# Mutating a nanobody at its interface with MazF2

The target is the bacterial mRNA interferase MazF2.

Target sequence: MTSKSFLIIQANEFNRSKINTVIVAVITSNLALASAPGNVHLGSRSSGLPKESVVNISQLITIDRRFLTERIRPIEPQKMKEVEAGIRLVLAL

Starting nanobody, numbered sequentially: QVQLQESGGGSVQAGGSLTLSCAASGYTFSSYAMGWFRQAPGKENEGVAAIDRSGGSTTYADSVKGRFTISRDNAKDTVYLRMNSLKPEDTAIYYCASSPDVERGVIYRTYWGQGTQVTVSS

Predicted structure:
Amino acid sequence: MTSKSFLIIQANEFNRSKINTVIVAVITSNLALASAPGNVHLGSRSSGLPKESVVNISQLITIDRRFLTERIRPIEPQKMKEVEAGIRLVLAL
Amino acid sequence: QVQLQESGGGSVQAGGSLTLSCAASGYTFSSYAMGWFRQAPGKENEGVAAIDRSGGSTTYADSVKGRFTISRDNAKDTVYLRMNSLKPEDTAIYYCASSPDVERGVIYRTYWGQGTQVTVSS
Repeated sequence: MTSKSFLIIQANEFNRSKINTVIVAVITSNLALASAPGNVHLGSRSSGLPKESVVNISQLITIDRRFLTERIRPIEPQKMKEVEAGIRLVLAL
Repeated sequence: QVQLQESGGGSVQAGGSLTLSCAASGYTFSSYAMGWFRQAPGKENEGVAAIDRSGGSTTYADSVKGRFTISRDNAKDTVYLRMNSLKPEDTAIYYCASSPDVERGVIYRTYWGQGTQVTVSS
């Protein structure tokens, strides 16, 4: 049994549309990646994930939304602001 | 913990039939839409069929319309794919999955099992 965790970064206007794809950031338990510029650490309790994790801002990918099988919980608003700042950094916006 | 277990694959001759099953556990199965997906060697994943949580609405890929039927039994937490008139092009590993609504800023997981192999010989 293989599982992966993702943070939805696509705007809800698109999430509510008829498109089948969604843009996500990959979440990893490889904590060495927490020091990479723009990446965001998530504690296990606040994220609802079994381990401390990192939102890897350099892995923004498009997937078929039907592959997402379990809703966990929203991240904290401060963490989402950090994610947004990391995306601007990585994409030079 | 969500678990999805596919079964019912095998080898058949072209024109044959198979029925796949997917047993779900670890969540409220009746609250989710379900889908079947397939991946042939060297090809991208293709959505095959989807069914809403009540079983009242189904959709199919054009390549399987009229040949495949998706159904679900919410009492047994199981989704099925009945495959008739099988073609060599249907050879693939078949996976089931559930499909929650998605929302920005929310964490989701996906579970990928081993799938179930379907092989169709000419």

All structures and effects here are computed predictions; nothing was measured in a laboratory.

## CDR3 and the target's strands

Round 1 makes Pro100Ala in the nanobody's CDR3 loop, where proline rests against target Leu68 and Thr69. Predicted binding is unchanged. Alanine only grazes Leu68, suggesting that the ring's packing is dispensable.

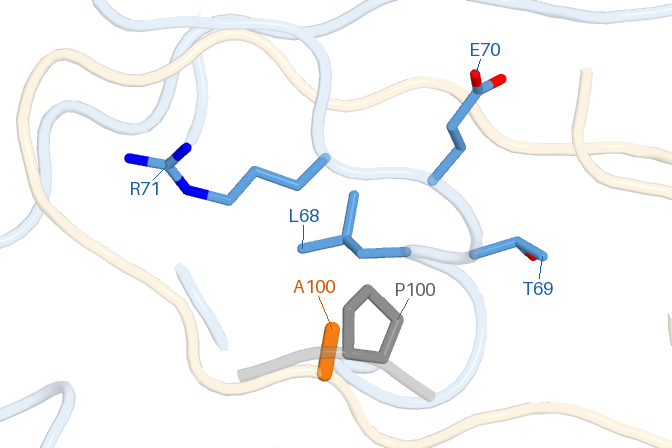
Pro100Ala beside target Leu68 and Thr69, with the old side chain gray, the new one orange and target residues blue. Only one of the repeated predictions is pictured each time, with dashes for its possible hydrogen bonds; some don't hold up in repeat predictions, and the text doesn't count them.

Round 2, Arg104Gly, removes a side chain that touches target Ile9, Gln10 and Met80 and forms a salt bridge with Glu84. Predicted affinity is lower, and no reliable pose emerges. Lost contacts may matter, but so may glycine's flexibility, which could loosen the loop.

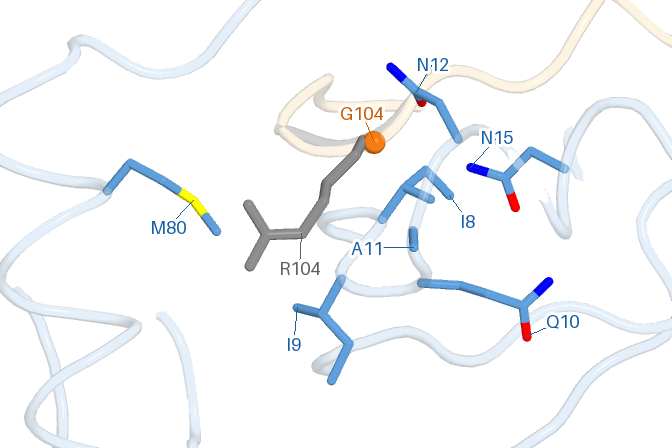
Arg104Gly near target Ile9, Gln10 and Met80.

Round 3 replaces the same arginine through Arg104Lys. Predicted affinity holds steady. Lysine loses a hydrogen bond to the target's Ile9 backbone but keeps the packing and salt bridge, as expected of another long, positive side chain.

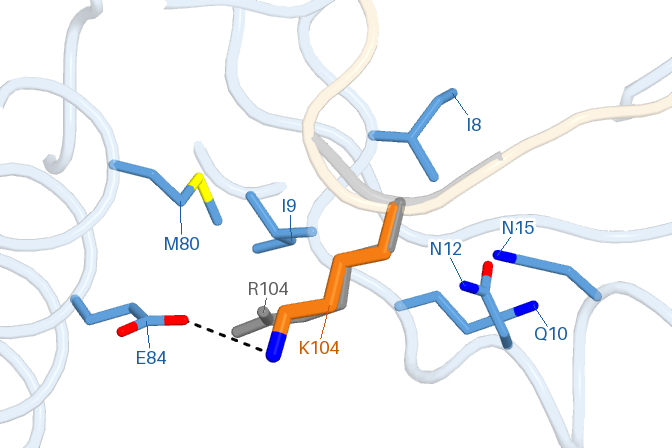
Arg104Lys with target Ile9, Met80 and Glu84.

Round 4 pairs Ile107Pro with Arg109Glu. The isoleucine sits among target Ile27, Leu49, Ile72 and Ile75, while the arginine forms a salt bridge with target Glu70. Predicted binding stays about the same. Proline retains hydrophobic contacts, and glutamate keeps the backbone hydrogen bonds despite facing a like charge, so the main chain may matter most at 109.

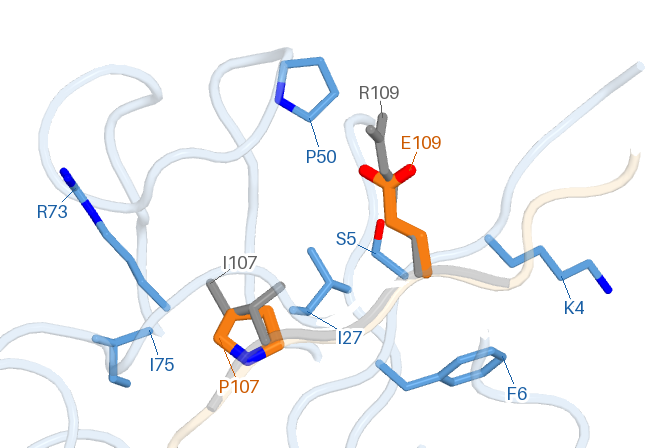
Ile107Pro and Arg109Glu near target Ser5, Ile27 and Ile75.

Round 5 combines Ser98Trp, Ile107Leu and Tyr111Ile. Ser98 hydrogen-bonds to the target's Thr69 backbone, Ile107 fills the pocket just described, and Tyr111 touches target Met1 and Ser3. Predicted affinity is similar. Tryptophan leans on Thr69, leucine also reaches target Leu7 and Leu42, and Ile111 meets target Met1 and Glu70. Gains and losses may cancel.

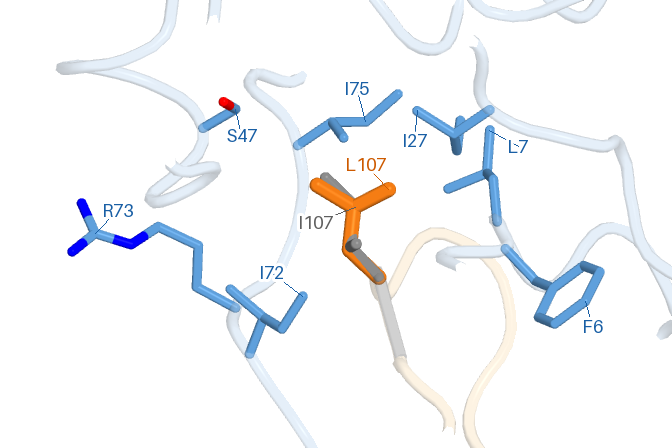
Ile107Leu among target Leu7, Ile27 and Ile72.

In round 6, Pro100Ile and Arg104Ser replace the residues touching target Leu68 and Glu84, respectively. Predicted binding is unchanged. Isoleucine extends to target Glu70 and Arg71, while serine gives up the salt bridge and hydrogen-bonds to the target's Gln10 backbone, perhaps in compensation.

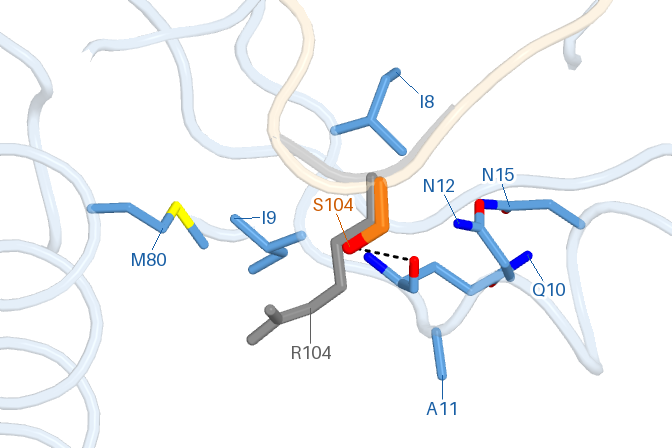
Arg104Ser beside target Gln10 and Asn12.

Round 7, Arg104Leu, puts a hydrophobic residue in place of target Glu84's partner. There is little change in predicted affinity. Leucine still touches target Ile9 and Gln10 and keeps a backbone hydrogen bond to Asn12, so positive charge appears optional here.

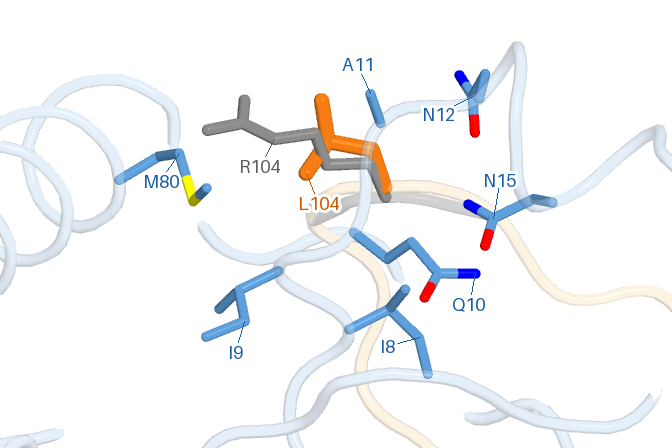
Arg104Leu beside target Ile9, Gln10 and Asn12.

Round 8 joins Ala97His and Tyr108Gln to Arg104Ser. Ala97 skims target Arg66 and Thr69, and Tyr108 lies against target Ile8, Leu68, Glu70 and Arg71. Predicted binding is again unchanged, and the starting design remains the parent. Histidine contacts Arg66, serine bonds as before, and glutamine still reaches Ile8 and Arg71, possibly doing part of tyrosine's job.

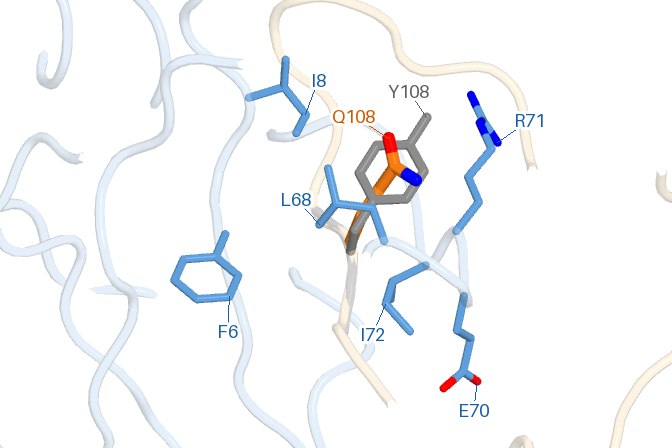
Tyr108Gln with target Ile8, Leu68 and Arg71.

## Around target Ile8, Phe67 and Met80

Round 9 makes Gly105Pro, where glycine forms backbone hydrogen bonds with target Ile8 and Ile75. Predicted affinity increases, and this design becomes the parent. Lacking an amide hydrogen, proline loses the Ile8 bond, but its ring settles against target Pro74, Ile75 and Met80. Added packing and a stiffer loop are plausible reasons.

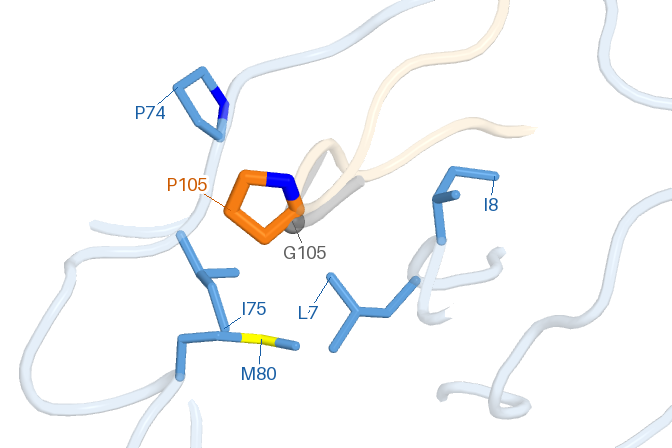
Gly105Pro near target Pro74, Ile75 and Met80.

Round 10 applies Tyr108Ala and Thr110Ser, trimming the ring beside target Ile8 and Arg71 and a threonine that touches target Phe67 and hydrogen-bonds to its backbone. Predicted binding is sharply reduced. The complex cannot be modelled reliably, so lost packing is only a likely explanation.

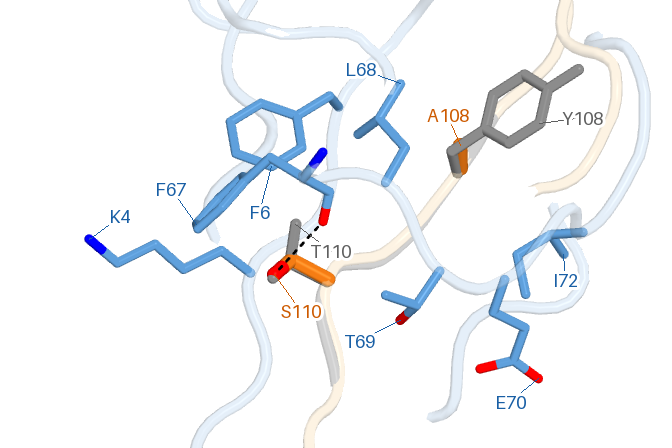
Tyr108Ala and Thr110Ser near target Phe6, Phe67 and Leu68.

Round 11 removes the same ring with Tyr108Ala alone. Predicted affinity decreases, though less steeply. Alanine keeps the backbone bond to target Phe6 but packs only against Leu68, apparently too short to span this surface. The milder loss suggests that Thr110Ser added to the previous one.

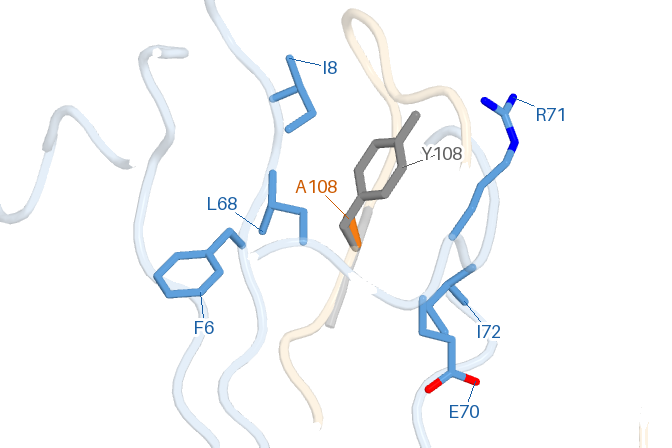
Tyr108Ala with target Phe6, Ile8 and Leu68.

Round 12, Arg104Glu, reverses the charge facing target Glu84. Predicted affinity is much lower, with no dependable pose. Since serine and leucine were tolerated, repulsion from an unpaired Glu84 is a likelier cause than the missing salt bridge alone.

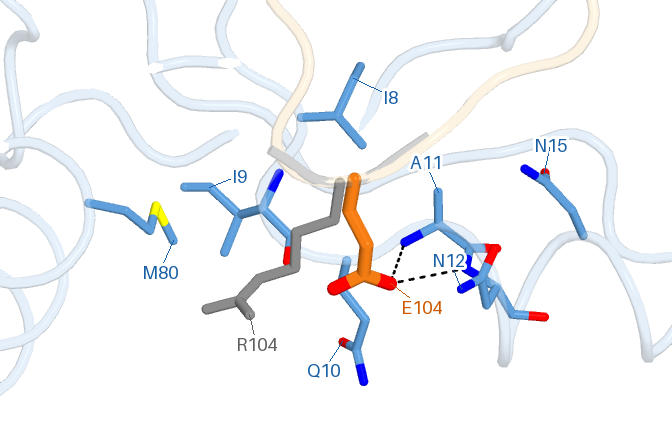
Arg104Glu near target Gln10, Asn12 and Met80.

In round 13, Ser98Asn and Thr110Val replace hydroxyls that bond to the backbones of target Thr69 and Phe67, respectively. Predicted binding is reduced. Asparagine touches Thr69 and valine contacts target Phe6, Phe67 and Leu68, but both hydrogen bonds are gone. Round 5 tolerated losing the Ser98 bond, which tentatively points to Thr110.

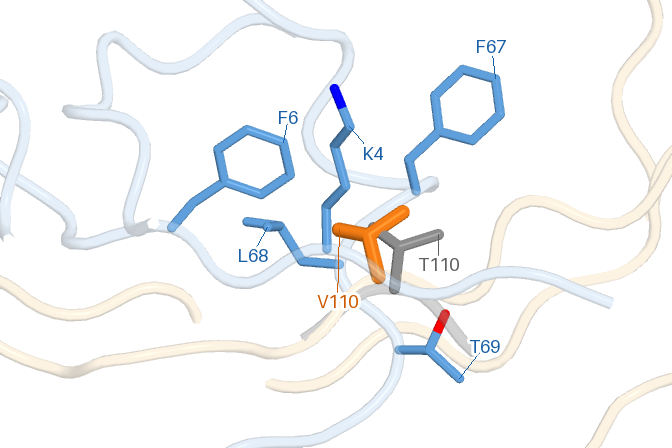
Thr110Val beside target Phe6, Phe67 and Leu68.

## Around target Arg16, Arg71 and Glu84

Round 14, Pro105Arg, exchanges the ring lying against target Pro74, Ile75 and Met80. Predicted affinity is about level, so the parent keeps proline. Arginine restores the backbone bond to target Ile8, touches Met80 and forms a salt bridge with Glu84, seemingly an even trade.

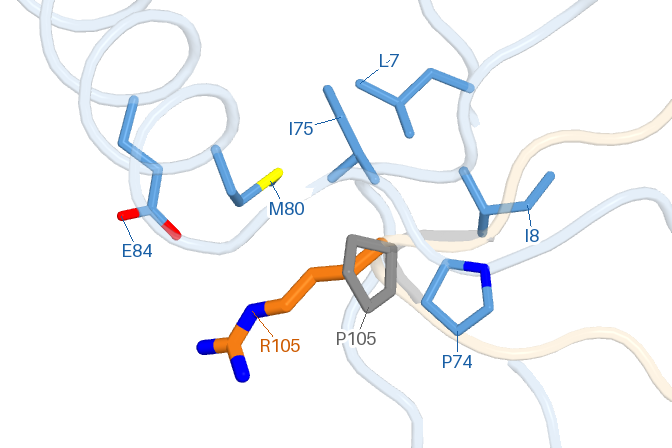
Pro105Arg with target Ile8, Met80 and Glu84.

Round 15 combines Ser99Ile and Glu103Asp. The serine scarcely reaches target Arg66, and the glutamate pairs with target Arg71. Predicted binding is improved, and both mutations pass into the parent. Isoleucine packs along Arg66, while aspartate forms salt bridges with both Arg16 and Arg71 of the target. Either change could explain the gain.

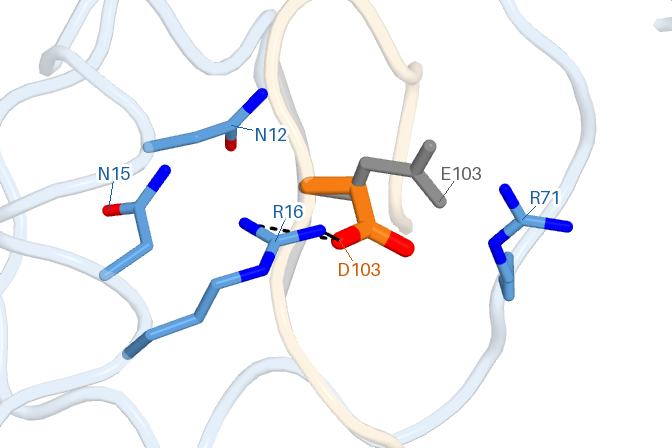
Glu103Asp near target Arg16 and Arg71.

Round 16 brings together Arg104Glu, Pro105Arg and Tyr111Ile. In the parent, Arg104 pairs with target Glu84, Pro105 rests by target Met80, and Tyr111's backbone bonds to target Thr69. Predicted affinity is higher, making this the new parent. Arg105 takes over the salt bridge, Glu104 engages target Ala11 and Asn12, and Ile111 keeps the backbone bond. The neighbouring arginine probably relieves the repulsion suspected in round 12, although no mutation can be credited alone.

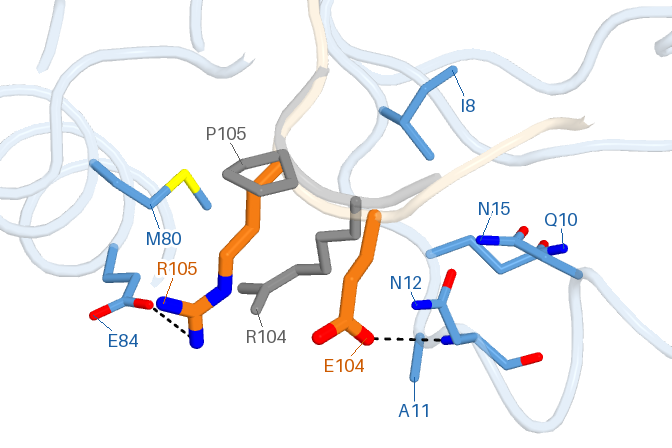
Arg104Glu and Pro105Arg with target Ala11, Asn12, Met80 and Glu84.

Round 17 makes Val102Pro and Tyr108Ala. The valine touches target Ile8, Asn15, Arg65 and Leu68, sharing Ile8 and Leu68 with the tyrosine. Predicted affinity decreases greatly, and the pose is uncertain. Tyr108Ala was already costly alone, and proline may also distort the loop.

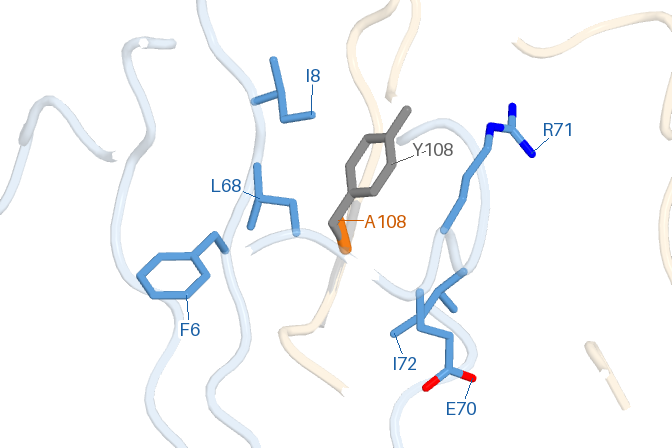
Tyr108Ala beside target Ile8, Leu68 and Arg71.

## The whole interface

The best design comes from round 16, with far higher predicted affinity than the start. It carries Ser99Ile, Glu103Asp, Arg104Glu, Gly105Arg and Tyr111Ile.

Final sequence: QVQLQESGGGSVQAGGSLTLSCAASGYTFSSYAMGWFRQAPGKENEGVAAIDRSGGSTTYADSVKGRFTISRDNAKDTVYLRMNSLKPEDTAIYYCASIPDVDERVIYRTIWGQGTQVTVSS

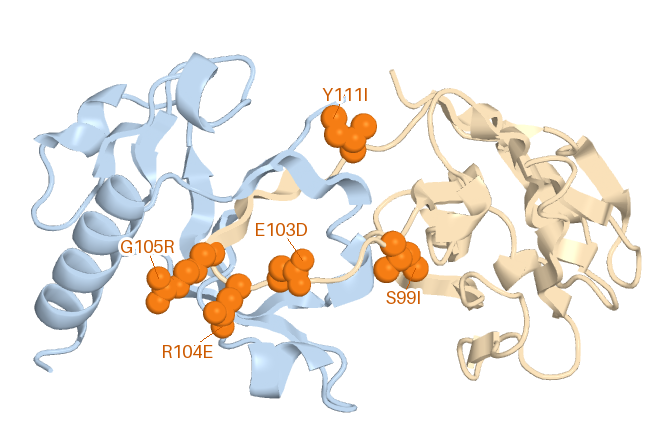
The final complex, with the target pale blue, the nanobody pale orange and side chains that differ from the start as orange spheres.

The predictions favor a CDR3 whose residues 105 to 110 pair with the target's backbone. Along that stretch, they favor a side chain at 108 long enough to reach target Ile8 and Arg71, and probably threonine at 110 for both its hydroxyl and its methyl. The pocket around binder position 107 accepts each nonpolar residue tried, while 100, 109 and 111 also appear tolerant.

Nearby, hydrophobic Ile99 against target Arg66 and acidic Asp103 between target Arg16 and Arg71 are favored as a pair. Position 105 does well with proline or arginine reaching target Met80, and the best combination has arginine there facing target Glu84. The predictions argue against alanine at 108, glycine at 104, losing the hydroxyls at 98 and 110 together, and glutamate at 104 without a positive neighbour to satisfy target Glu84.